# Swaps in an antibody Fv modelled against a Nudix hydrolase domain-containing protein

The target, from Clostridium gasigenes: MSKVISCSLIIKDDFNNVLIIQRKVKKGQPKVWSLLNREIKGKETIEKCLEKIAKDDLKGIVFNFTPFKEFTINENAINTSYTGIIKESIILHKDIIGSKWINKRVLDEYDFAKDNKEILLEFFESIK

The starting Fv, numbered sequentially along each chain: VH: EVQLVESGGGLVQPGGSLRLSCAASGFTISTYSMHWVRQAPGKGLEWVASIRLRYGSTYYADSVKGRFTISADTSKNTAYLQMNSLRAEDTAVYYCARGIYSNGDTADYWGQGTLVTVSS VL: DIQMTQSPSSLSASVGDRVTITCRASQSISDYLAWYQQKPGKAPKLLIYSASTLQSGVPSRFSGSRSGTDFTLTISSLQPEDFATYYCQQTFSTRLTFGQGTKVEIK

Predicted starting complex, target first:
């Protein structure tokens, strides 16, 4: 039976640019771009998982958490994605070694972690 | 004119295999999703598998996972469903359908269906 | 998987009647819901996508609406060609699911 095991957070600005990040990786692992994401720990709610992304990775508050879409990761695992906005300056966690705001036009210029490109394109196709 | 034509259905014994084809015309499949949806006699619609060709990602219903494989050949503009280890409960009309990302991946065009019968 | 519960399973109606079919999702699916019509021996036909958007070429007597996780297909004045089975489908998850269907029959 499929279970939601992780959250992705699409942080967008007023022009529907989306924040993507690169995390520090162990030697030998590929450096890829991704959305902000977090595994759901224990029995925490999706809301709590999203709030911890904001606190831990952005040292701040994300507003207007809105459900976007569920994506099957594998046989029994689902990633749920939400949109949100930031209203003030953020401080990225030290393990985040890069960040960019991107739009649809430059999406294909980046190498993404598994399934993250599909989430982003779905988002960009959903806006007018 | 958009058309989808399924083929490859037929009678097969339990444990057997079949490969369904969905030949597309009037559009190029490479930027769409392709879905397989089945309908057992007298029953409702059941989604079986999808391929999101822009990404190469595939998704399967639990009832067919590990037994069925969806694929596509963009040079032939054709989607496929490889069905292995067939069971009696797989007996159905199998439809292919085109999904459009901007419409939430809903199926705007459907083929006429091909019948698969799994019986001793 | 997201369960889609349709009601009623069947109904009888006369030409000119207002017909309402409902579909309830087992969780929030936003507006990612489609309605299909299927006539005997034919493939399904898309009527409505994104909960309330009418597919091109579909008569305006068809409409869709959403209230939370409850979705409604309405036929404002049933026509002879509308006797069919109707299915909802959620597309919020990449693992798609249909409702069980609602058969609309001649009274």

All structures and binding outcomes here were predicted by computation, and none was measured.

## Asparagine in place of VH Arg52

The predicted effect was strongly negative. This CDR-H2 arginine had formed salt bridges with the target's helical Glu118 and Glu122, and the mutant could not be placed reliably. Short, neutral asparagine probably lacked the reach and charge to serve both carboxylates.

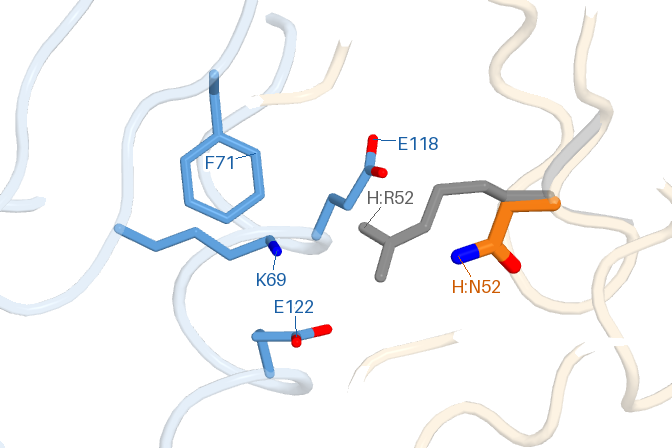
Asparagine (orange) in place of VH Arg52 (gray), overlaid on the parent pose near target Lys69, Glu118 and Glu122 (blue). Only one of the repeated predictions is pictured each time, with dashes for its possible hydrogen bonds; some don't hold up in repeat predictions, and the text doesn't count them.

## Arginine in place of VH Ser57

The calculation disfavored this swap. Serine had hydrogen-bonded to target Glu118, whereas arginine left the binding geometry uncertain. An acidic neighbor was apparently not enough to accommodate a long cation in this version of CDR-H2.

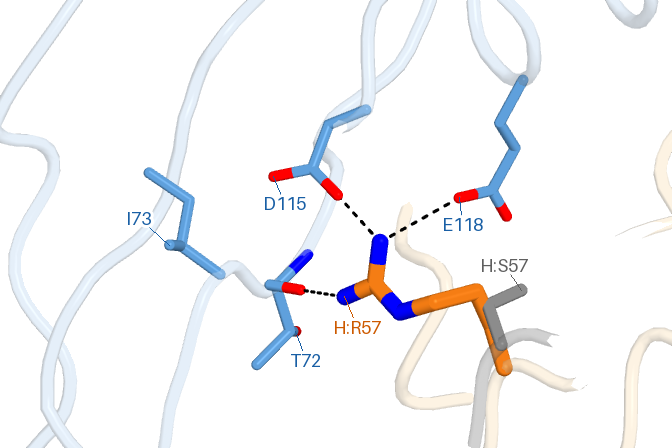
Arginine in place of VH Ser57, near target Thr72, Asp115 and Glu118.

## Lysine in place of VL Tyr32

This mutant was far superior by the score and became the parent sequence. The CDR-L1 tyrosine had rested against target Phe68, which lysine only grazed, and VH Lys65 lost contact with target Glu75. These reduced contacts did not explain the gain.

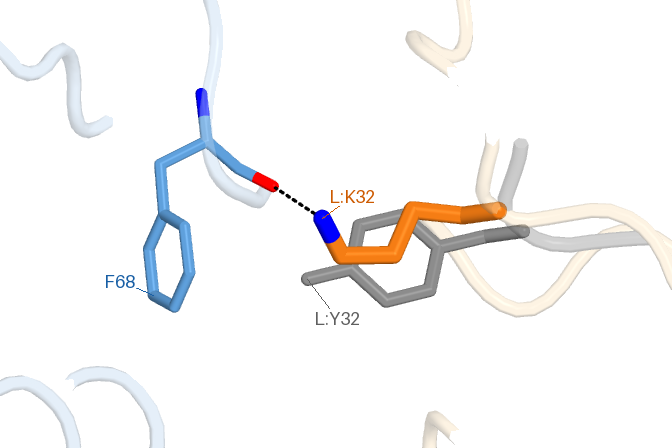
Lysine in place of VL Tyr32, beside target Phe68.

## Asparagine in place of VH Tyr101

Computed to be favorable, this swap joined VL Lys32 in the parent sequence. Tyrosine had lain against target Glu125, while asparagine just brushed Glu122. A smaller polar residue may have let CDR-H3 settle more easily beside the acidic helix.

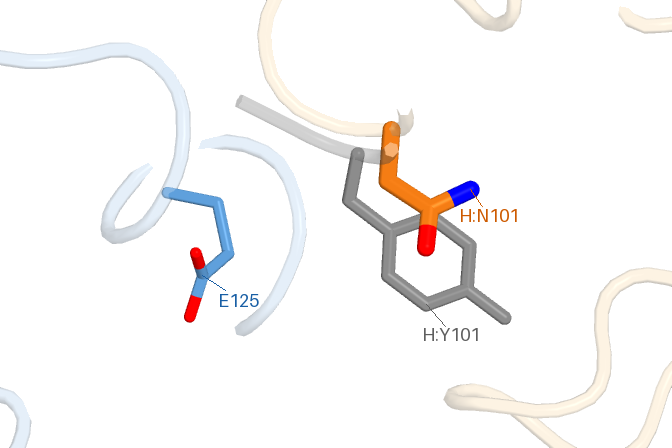
Asparagine in place of VH Tyr101, beside target Glu125.

## Tyrosine in place of VL Ser93

The mutant was markedly inferior by the score. Serine, in CDR-L3, had only skimmed the target strand at Lys69, Glu70 and Thr72, yet tyrosine yielded no dependable pose. The ring may have crowded the neighboring backbone hydrogen bonds.

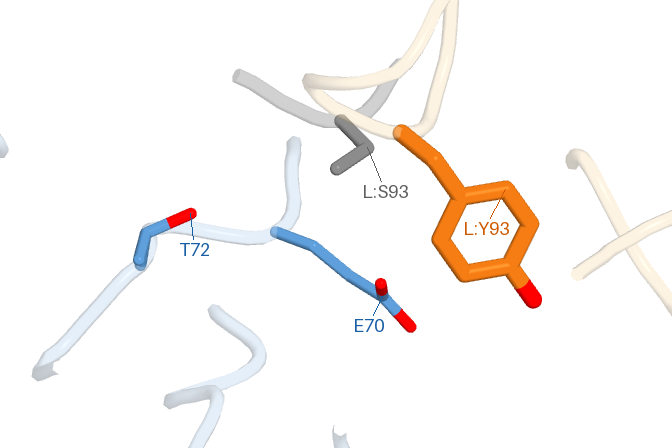
Tyrosine in place of VL Ser93, near target Glu70 and Thr72.

## Aspartate in place of VH Gly104

Here the predicted effect was sharply negative. Glycine had lightly touched target Lys69 and Glu122, and aspartate found no stable partner. VH Asn103 gained contact with target Glu122 and Glu125, while VH Arg54 stopped packing against Glu125. Adding a side chain may have distorted CDR-H3.

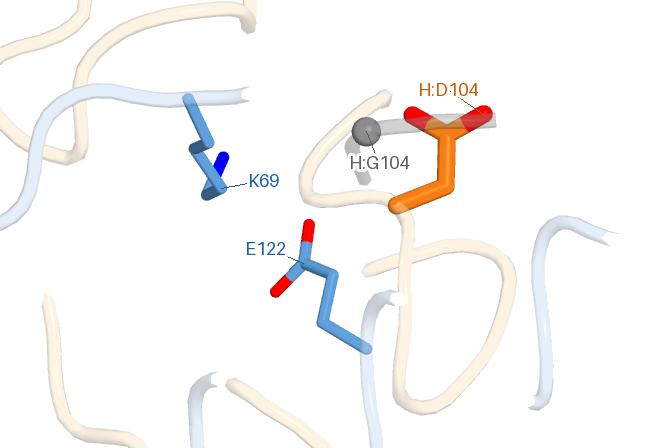
Aspartate in place of VH Gly104, near target Lys69 and Glu122.

## Methionine in place of VH Ser57

This swap was computed to be highly unfavorable. Methionine leaned on target Glu118 but gave up serine's hydrogen bond to it. Although VH Arg52 also gained packing there, a nonpolar side chain seemed a poor partner for the carboxylate.

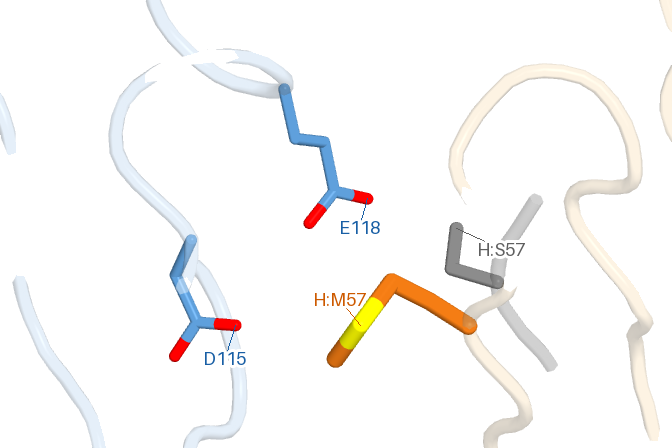
Methionine in place of VH Ser57, near target Asp115 and Glu118.

## Tyrosines in place of VL Ser93 and Arg95

The pair was heavily disfavored by the calculation. Arg95 had packed against target Thr72, with Ser93 lying close by, and the mutant had no well-defined placement. Since tyrosine at 93 had already scored very poorly alone, the contribution of the swap at 95 remained unknown.

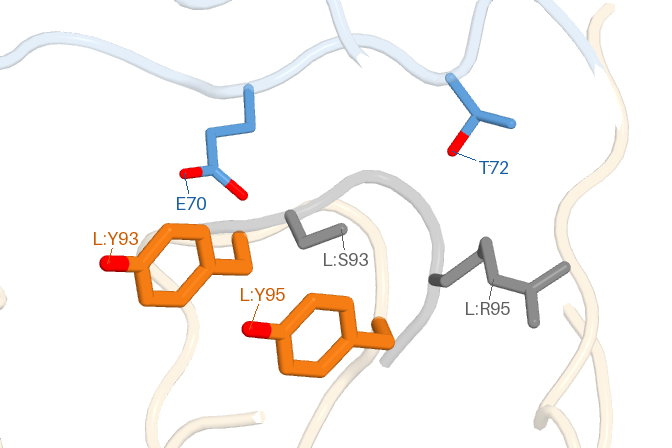
Tyrosines in place of VL Ser93 and Arg95, near target Glu70 and Thr72.

## Asparagine in place of VL Thr94

By the score, this mutant was inferior. Threonine had paired backbone to backbone with target Glu70, packed against Phe71, and hydrogen-bonded to the backbone and side chain of Thr72. Asparagine traded that network for a hydrogen bond to Lys69, suggesting that polarity was insufficient without threonine's shape.

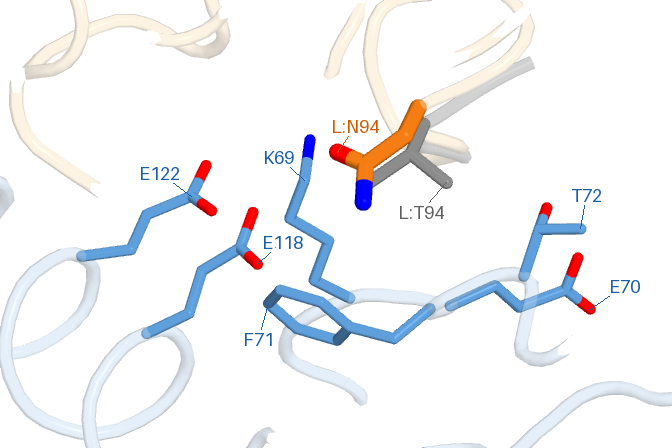
Asparagine in place of VL Thr94, near target Lys69, Glu70, Phe71 and Thr72.

## Aspartate in place of VL Ser28 and lysine in place of VL Phe92

Together these had a large negative predicted effect. Ser28 had scarcely reached target Pro67, but Phe92 had covered Pro67 through Glu70 and paired with the Glu70 backbone. The mutant's position was uncertain. Losing the aromatic surface was a plausible cause, though neither swap was tested alone.

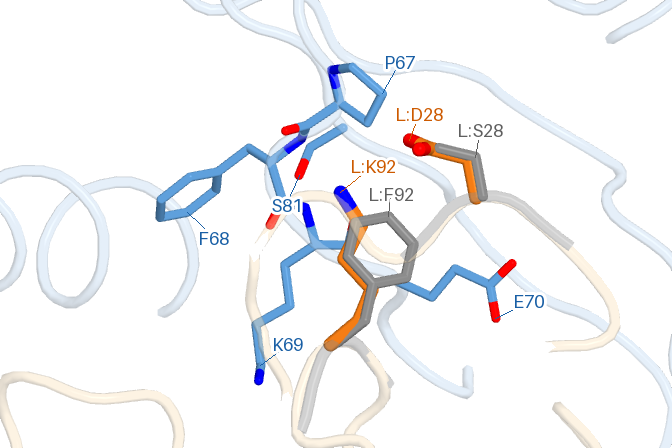
Aspartate in place of VL Ser28 and lysine in place of VL Phe92, overlaid on the parent pose near target Pro67 through Glu70.

## Isoleucine in place of VL Thr94

The calculation strongly disfavored isoleucine. Threonine's contacts with target Glu70, Phe71 and Thr72 gave way to an unreliable pose. Isoleucine kept the branching but was larger and lacked the hydroxyl, so branching alone appeared inadequate.

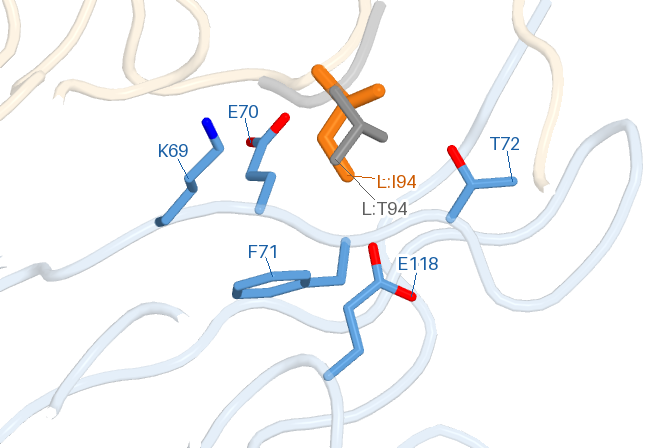
Isoleucine in place of VL Thr94, near target Glu70, Phe71 and Thr72.

## Asparagine in place of VL Ser93

The predicted effect was roughly neutral, and the parent sequence kept serine. Asparagine turned glancing contacts into hydrogen bonds with target Glu70 and Thr72, and packed against Glu70. The cost of shedding water from these polar groups may have offset the new bonds.

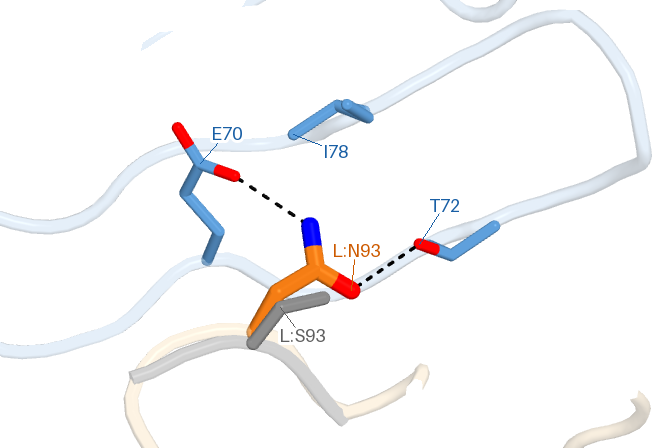
Asparagine in place of VL Ser93, near target Glu70 and Thr72.

## Asparagine in place of VH Gly104

This mutant was computed to be very unfavorable. Glycine's light touch on target Lys69 and Glu122 was replaced by no lasting contact, and VH Tyr59 lost its hydrogen bond to target Glu118. Because neutral asparagine fared poorly like aspartate, glycine's small size or backbone freedom probably mattered more than charge.

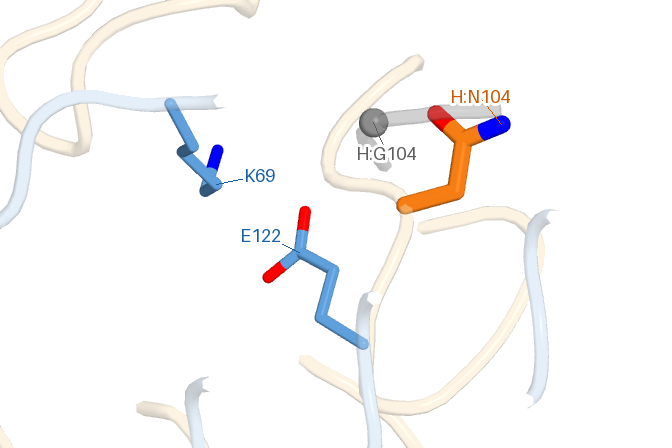
Asparagine in place of VH Gly104, near target Lys69 and Glu122.

## Leucine in place of VL Thr94

Leucine was inferior by the score. It packed against target Lys69 and Phe71 but surrendered threonine's hydrogen bonds, while VH Ser57 and Tyr59 lost theirs to target Glu118. Hydrophobic contact seemingly could not replace the polar anchoring.

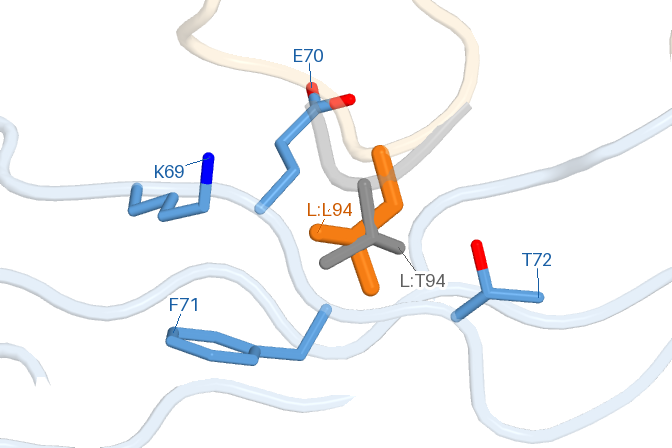
Leucine in place of VL Thr94, near target Lys69, Glu70, Phe71 and Thr72.

## Isoleucine in place of VH Tyr55 and arginine in place of VH Ser57

The calculation favored this pair, and both swaps entered the parent sequence. Tyrosine had spanned target Glu118, Leu121 and Glu122, whereas isoleucine touched only Glu118. Arginine exchanged serine's hydrogen bond to Glu118 for packing, and bonded to the target's Thr72 backbone. Meanwhile, VH Arg54 moved its salt bridge from target Glu125 to Asp108 and packed against Leu121.

Arginine at 57 had been disfavored on the starting sequence, so the smaller neighbor may have let the loop rearrange around it. However, isoleucine was never tested alone and the parent had changed in between, so neither swap could take the credit.

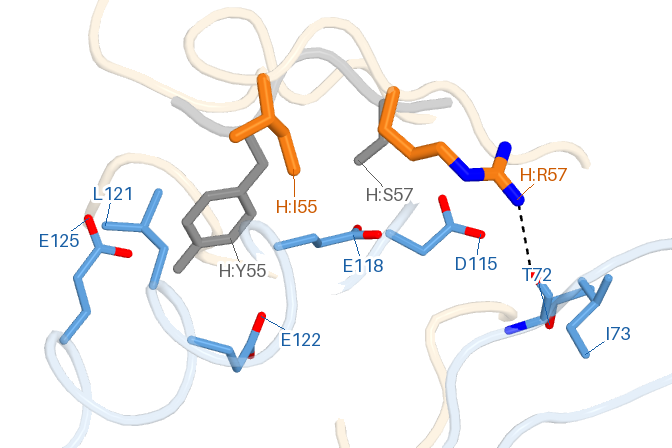
Isoleucine in place of VH Tyr55 and arginine in place of VH Ser57, near target Thr72, Glu118, Leu121 and Glu122.

## The resulting Fv and the target's preferences

The best design carried VH Ile55, Arg57 and Asn101 with VL Lys32. It was far superior to the start by the score, with a confidently modelled interface.

Its sequence: VH: EVQLVESGGGLVQPGGSLRLSCAASGFTISTYSMHWVRQAPGKGLEWVASIRLRIGRTYYADSVKGRFTISADTSKNTAYLQMNSLRAEDTAVYYCARGINSNGDTADYWGQGTLVTVSS VL: DIQMTQSPSSLSASVGDRVTITCRASQSISDKLAWYQQKPGKAPKLLIYSASTLQSGVPSRFSGSRSGTDFTLTISSLQPEDFATYYCQQTFSTRLTFGQGTKVEIK

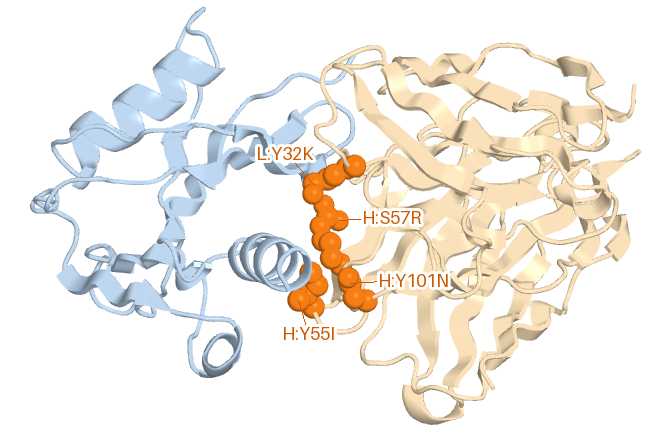
The final complex, with the target pale blue, the Fv pale orange and the swapped side chains as orange spheres.

Along the target strand from Pro67 to Thr72, the predictions favored backbone pairing by CDR-L3, with threonine's compact, hydroxyl-bearing side chain at VL 94 and a small polar residue at VL 93. Aromatic VL Phe92 covered the start of this strand, and lysine was preferred to tyrosine at VL 32.

On the target's acidic helical surface, they favored cations and hydrogen-bond donors. VH Arg52 bridged Glu118 and Glu122, Arg54 paired with Asp108, and Tyr59 bonded to Glu118. In CDR-H3, Asn101, Ser102 and Asn103 lined the helix from Glu118 to Glu125, while Asp105 paired with target Lys69.

The predictions argued against removing VH Arg52, adding a side chain at VH 104, replacing VL Thr94, or placing a bulky ring at VL 93. At VH 57 they disfavored methionine, and favored arginine only in the design that also carried Ile55.